Researcher: The target is Sigma-70 region 4 from Bacillota: MEDAILIRRIKQGDESAFDALVRRHYRNIYAFCYRRCGDAALAADLTQEVFLRLVTAVGRYSVTGKFTNYLLTIAVNVCNDHYRRKKPESVPLTEDTAVSDGAETQALKNDSAENIRRALALLPDEQRDAVILRYWHNMKLRNIAAVTGVSTATAKSRLRLGTEKLRRLLESEGEGYGY

The starting minibinder is: PTIAEMTAKAKELKKLAGDDKDFNFHFNAFMDLVNDGESTFSDIVTAYVVLLEAMVSLQAKRARENQ

A model of the two together, with the target as the first chain:
């Protein structure tokens, strides 16, 4: 309900309503972008691009579903556009030399999150998107299909294959999730 | 672990998390999958892993705030 009110005010030219809408949704969109790319600075840039695209698109937005799903549609497209422009040249990120000094206790508490991010990075892009939307955004299958622009059958296949691959990858790491 | 064991552990973590909104979002998502008759075991395990990640993040946040 509050999204609809903010959107109405934005259509009337209220810039403070747009700022409020951004603050309301920023963390959610950033989390998607971060899980897609694994780099905090890039995730922030992609998130800003999402909201820049929203500026031009919000006038045509009609309430046909959750606004969050509309934003996640933009986020999927922003991330796909970014990686479509990148060449196949993958540059290894700086290796984690965790033998350095006393930050190790904090790093160990965050190692499970980093293991999940690394496992997500090994999934094919389409499976990764489906898994992120399902498990970190609690999106139902029909909405995953709509957000990613495919049939429900295709989204179901992507989700099942992605979930199984993620589970196997995390089980091979074993220690962090040892049940 | 069985679904019952994961559910019991999730409820223990819920007590520790209290009213934290980010954790409760993931807890509710996990419980929805457990209660959905069409969820597979892999779905439930994956949601459980995501919930565990959320708890670790919450504990790290609390440690910083208690300095």
């Amino acid at each position: 309900m509050e999204d609809a009110i903010l959107i109405r005010r934005i259509k009337q030219g209220d810039e403070s309503a747009f700022d409020a809408l951004v603050r309301r949704h920023y963390r959610n969109i950033y989390a998607f972008c971060y899980r897609r790319c694994g780099d905090a600075a890039l995730a922030a840039d992609l998130t800003q691009e999402v909201f820049l695209r929203l500026v031009t698109a919000v006038g045509r937005y009609s309430v046909t579903g959750k606004f969050t799903n509309y934003l996640l549609t933009i986020a999927v497209n922003v991330c796909n556009d970014h990686y479509r422009r990148k060449k196949p040249e993958s540059v290894p990120l700086t290796e984690d030399t965790a033998v350095s000094d006393g930050a190790e206790t904090q790093a160990l508490k965050n190692d499970s999150a980093e293991n999940i991010r690394r496992a997500l990075a090994l999934l094919p892009d389409e499976q990764r998107d489906a898994v992120i939307l399902r498990y970190w955004h609690n999106m139902k299958l029909r909405n995953i299909a709509a957000v990613t622009g495919v049939s429900t059958a295709t989204a179901k296949s992507r989700l099942r294959l992605g979930t199984e691959k993620l589970r196997r990858l995390l089980e091979s790491e074993g220690e962090g999730y040892g049940y | 672990p069985t679904i019952a064991e994961m559910t019991a552990k999730a409820k223990e973590l819920k007590k520790l998390a209290g009213d934290d909104k980010d954790f409760n979002f993931h807890f509710n998502a996990f419980m929805d999958l457990v209660n959905d008759g069409e969820s597979t075991f892999s779905d439930i395990v994956t949601a459980y892993v995501v919930l565990l990640e959320a708890m670790v993040s919450l504990q790290a946040k609390r440690a910083r705030e208690n300095q």

Modeller: Every structure and binding outcome here comes from computation, not experiment.

Researcher: The first round is R64K, in binder helix 3, where the arginine has no lasting contact with the target. What happens?

Modeller: Computed binding is essentially unchanged, so the starting design stays. Lysine finds no steady partner either, which probably explains why the swap matters so little.

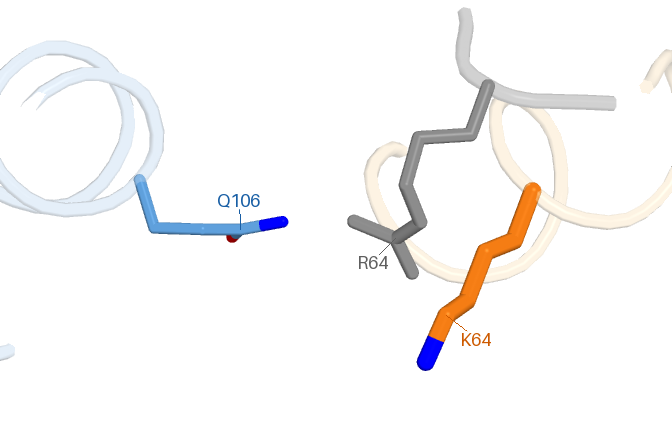
R64K near target Q106, with the old side chain gray, the new one orange and target residues blue. These views use one predicted model apiece and draw its polar contacts as dashes; the text goes by what most predictions agree on, which may be fewer bonds.

Researcher: What about D43E? That helix 3 aspartate hydrogen-bonds to target Y135.

Modeller: It comes out far ahead in the prediction and becomes the best design so far. E43 only grazes target Y135 and T163, while binder V49 gains contact with target L170. The longer side chain may let the helix settle better while keeping its charge, though its own contacts hardly explain so large a gain.

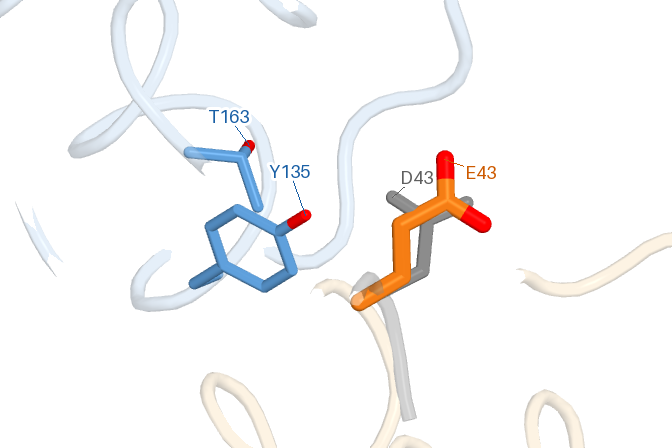
D43E beside target Y135 and T163.

Researcher: From there, E43N+E53Q? E43 has those light contacts, while binder E53 forms a salt bridge with target R35, rests against I116 and W136, and hydrogen-bonds to W136.

Modeller: Computed binding goes down sharply, so both glutamates stay. The variant cannot be placed reliably on the target. Removing both negative charges, including the partner for R35, is a plausible cause, but neither mutation can be blamed alone.

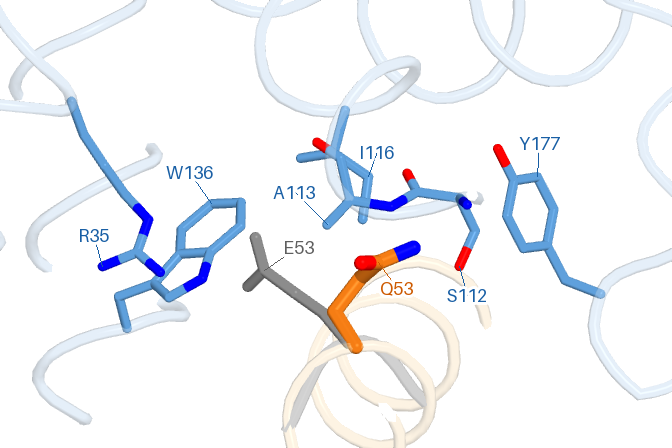
E53Q laid onto the earlier pose, near target R35, I116 and W136.

Researcher: And E43K by itself, replacing the glutamate that brushes target Y135 and T163?

Modeller: It is predicted to bind far worse and is dropped. No dependable pose emerges, so I can only infer that a positive charge is unwelcome near basic target residues such as R134.

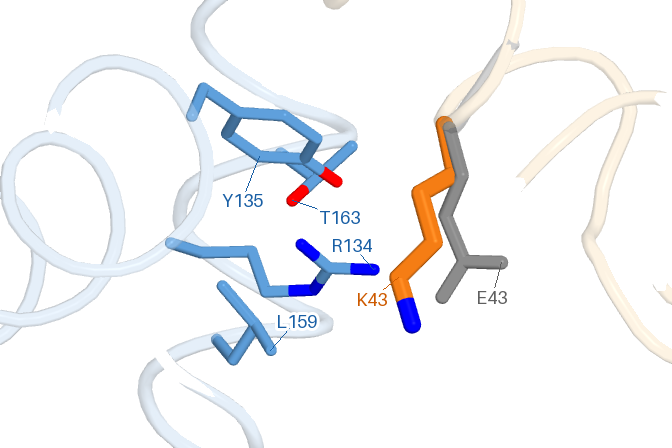
E43K laid onto the earlier pose, near target R134, Y135 and T163.

Researcher: How does V49Y+S57Y fare? In helix 3, V49 touches target I116, L170 and Y177, while S57 has no regular partner.

Modeller: The modelled interface improves greatly, and both mutations are carried forward. Y49 lies against target L170 and Y177, and Y57 skims Y34, R35 and A113. Binder V45 gains contact with target R167, while binder A29 loses target N138. The rings probably cover more surface, but this round cannot divide the credit.

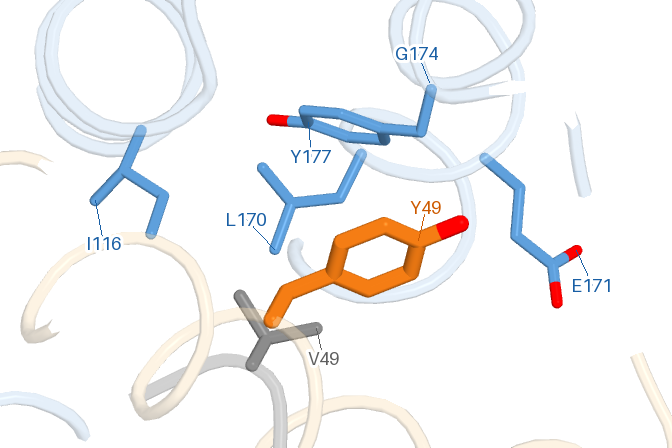
V49Y among target I116, L170 and Y177.

Researcher: Binder V50, also in helix 3, sits against target W136. What does V50Y do?

Modeller: It falls far behind the best design so far in the prediction, with no trustworthy placement. Tyrosine is probably too bulky for the space valine occupies.

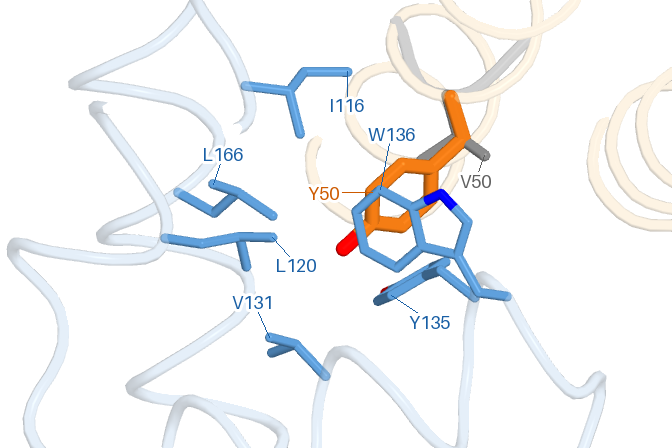
V50Y laid onto the earlier pose, near target I116, Y135 and W136.

Researcher: And V50I, at that same contact with target W136?

Modeller: Computed binding goes down, so valine stays. I50 touches target Y135 and W136, and binder F25 and T46 gain contacts. However, binder E53 loses its salt bridge to target R35, its hydrogen bond to W136 and its contact with A113. Even one extra carbon seems to disturb that neighbouring network.

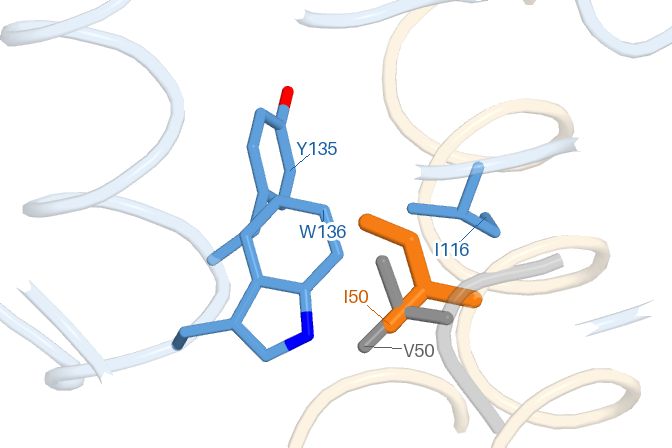
V50I beside target I116, Y135 and W136.

Researcher: What about Y48I+Y49F? In helix 3, Y48 makes no persistent contact, and Y49 meets target L170 and Y177.

Modeller: The prediction is about level, so the pair is not kept. I48 reaches target Y179, while F49 retains L170 but not Y177. The hydroxyl at position 49 may be dispensable, although one mutation could be offsetting the other.

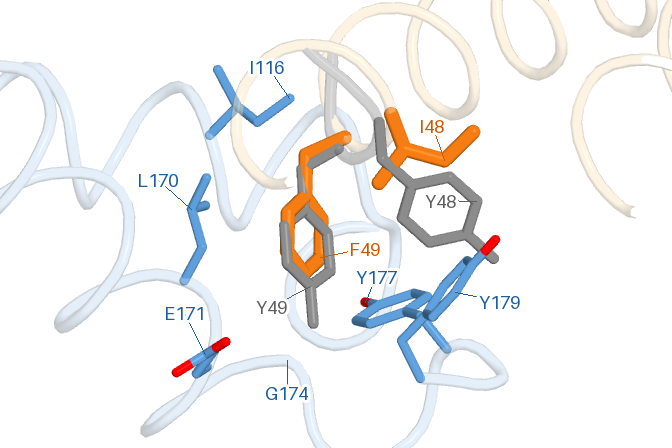
Y48I+Y49F near target L170, Y177 and Y179.

Researcher: In binder helix 2, F25 leans on target H137 and N138. How does F25K compare?

Modeller: Computed binding holds about steady, and F25 stays. Lysine hydrogen-bonds to the backbone of target W136, and binder V45 picks up target E171. The new contacts may make up for the lost ring.

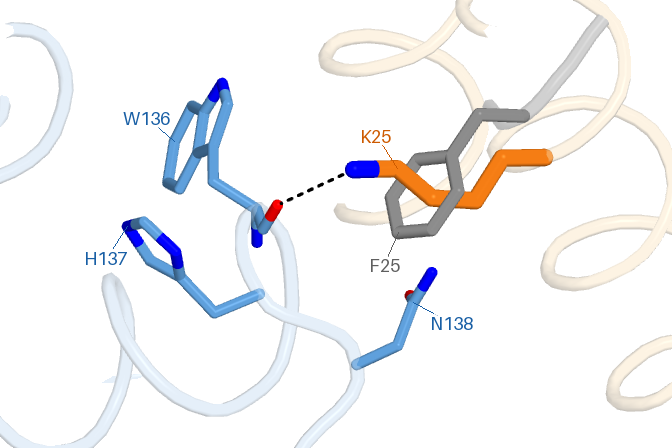
F25K beside target W136, H137 and N138.

Researcher: Back at the valine against target W136, what does V50L give?

Modeller: The modelled interface deteriorates badly, and the mutation is dropped. Leucine touches target I116, Y135, W136 and L170, but the binder shifts. Among other changes, binder E43 gains a salt bridge to target R134, while binder E53 loses its bridge to R35. As with tyrosine and isoleucine, the likely problem is excess bulk.

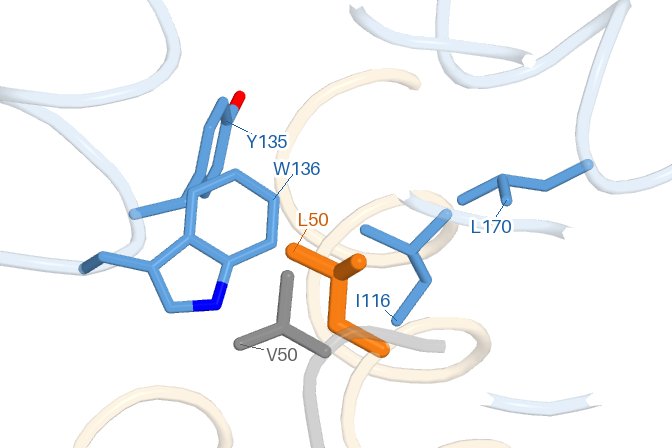
V50L among target I116, Y135, W136 and L170.

Researcher: And Y57L? The tyrosine only lightly contacts target Y34, R35 and A113.

Modeller: It is predicted to bind worse, so Y57 remains. Leucine still grazes R35 and A113 but misses Y34, suggesting that the ring's reach matters despite its faint contacts.

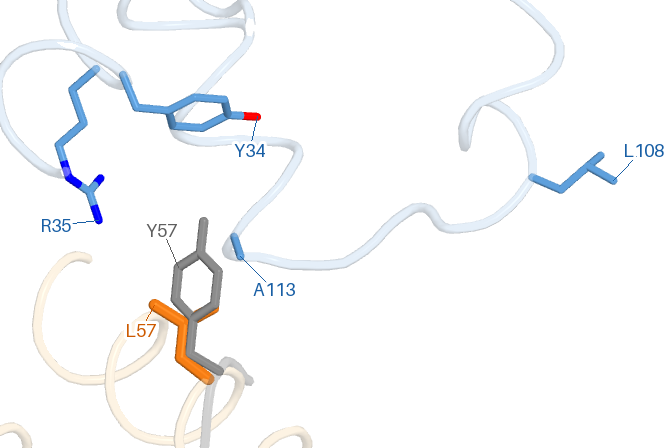
Y57L near target Y34, R35 and A113.

Researcher: Its binder neighbour V56 just brushes target S112 and A113. What happens with V56K?

Modeller: That comes out behind in the prediction and is set aside. Lysine presses against target S112 and hydrogen-bonds to the backbone of G176, while binder E53 loses target A113. Confining a long, charged side chain may cost more than the new bond returns.

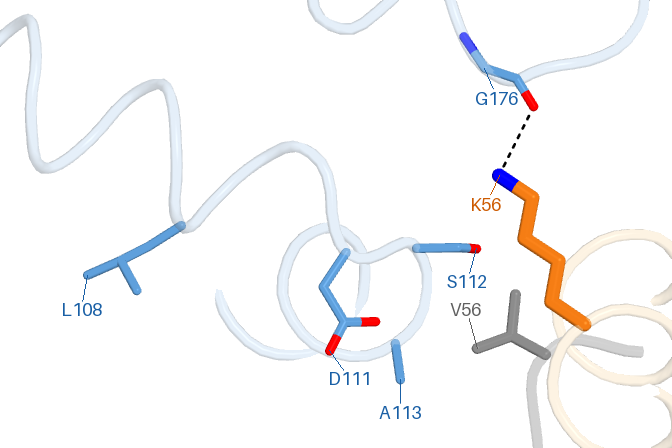
V56K near target S112, A113 and G176.

Researcher: What about Y49I, replacing the ring against target L170 and Y177?

Modeller: Computed binding goes down, and tyrosine stays. Isoleucine touches target I116, L170 and Y177, as valine did, and binder A29 regains target N138. The contacts alone don't explain the loss, but a flat ring may fit here better than a branched side chain.

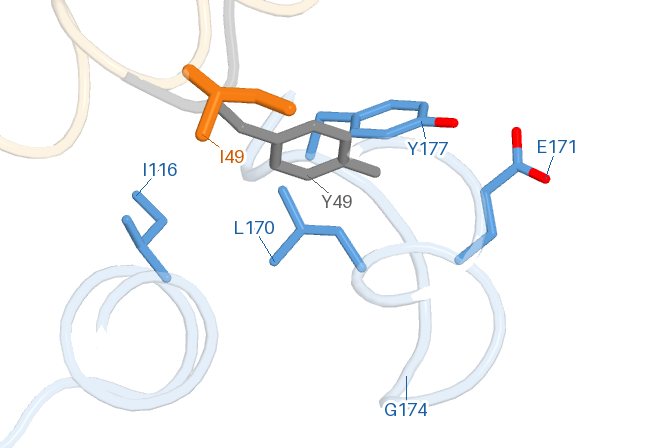
Y49I among target I116, L170 and Y177.

Researcher: Binder T46, in helix 3, rests on target Y135. How does T46V do?

Modeller: The modelled interface improves, making this the best design so far. V46 keeps target Y135 and adds L166 and R167, while binder V45 gains target E171. Swapping a hydroxyl for a methyl preserves the shape and probably suits this largely nonpolar patch.

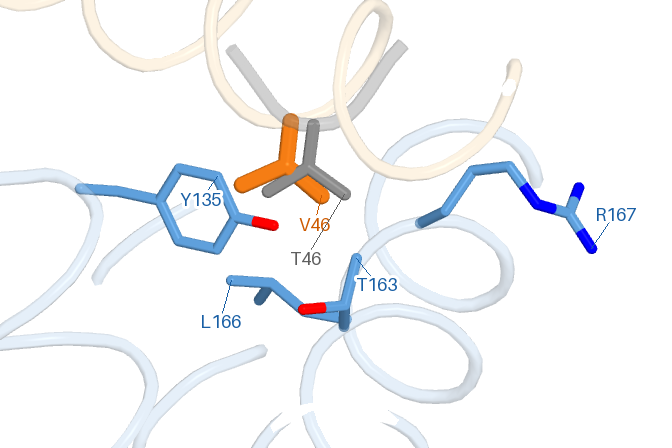
T46V beside target Y135, L166 and R167.

Researcher: On that design, V45S? The valine contacts target R167 and E171.

Modeller: Predicted binding barely moves, so V45 stays. Serine keeps R167, and binder Y49 picks up E171. Position 45 seems not to need a hydrophobic side chain.

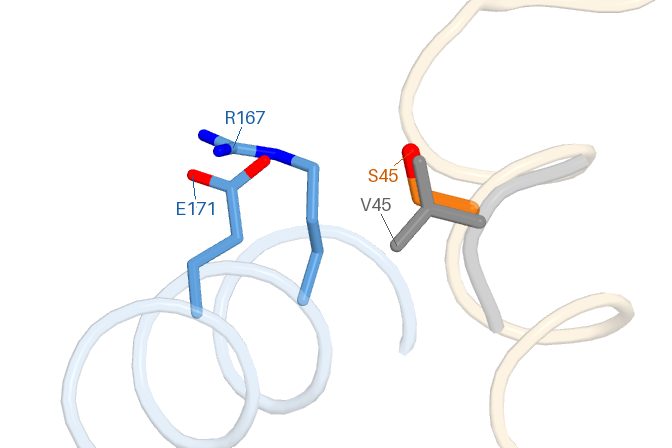
V45S beside target R167 and E171.

Researcher: Which design is best overall?

Modeller: The one carrying D43E+T46V+V49Y+S57Y, which has a confidently modelled interface and is predicted to bind far better than the start: PTIAEMTAKAKELKKLAGDDKDFNFHFNAFMDLVNDGESTFSEIVVAYYVLLEAMVYLQAKRARENQ

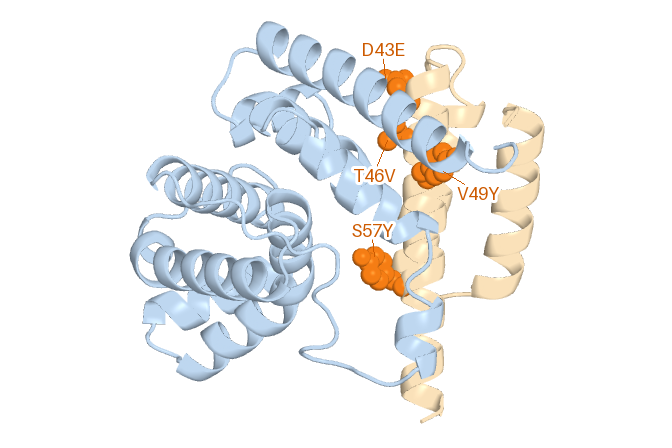
The final complex, with the target pale blue, the binder pale orange and side chains that differ from the start as orange spheres.

Researcher: So what does this target want from a binder?

Modeller: The predictions favor a closely fitted, mostly nonpolar face on helix 3. That means valine at 46 against target Y135, L166 and R167, an aromatic ring at 49 over target L170, and a compact valine at 50 against target Y135 and W136. Around that face, they favor glutamate at 43, tyrosine at 57, and keeping E53 bonded to target R35 and W136.

Helix 2 adds binder D22 paired with target R27 and binder H26 against target W136, though neither is varied here. Binder positions 25, 45 and 64 tolerate the replacements tried.

The predictions argue against enlarging position 50, putting lysine at 43 or 56, neutralizing 43 and 53 together, or trading the rings at 49 and 57 for branched side chains. Extra contacts do not appear to pay when they disrupt those of binder E53.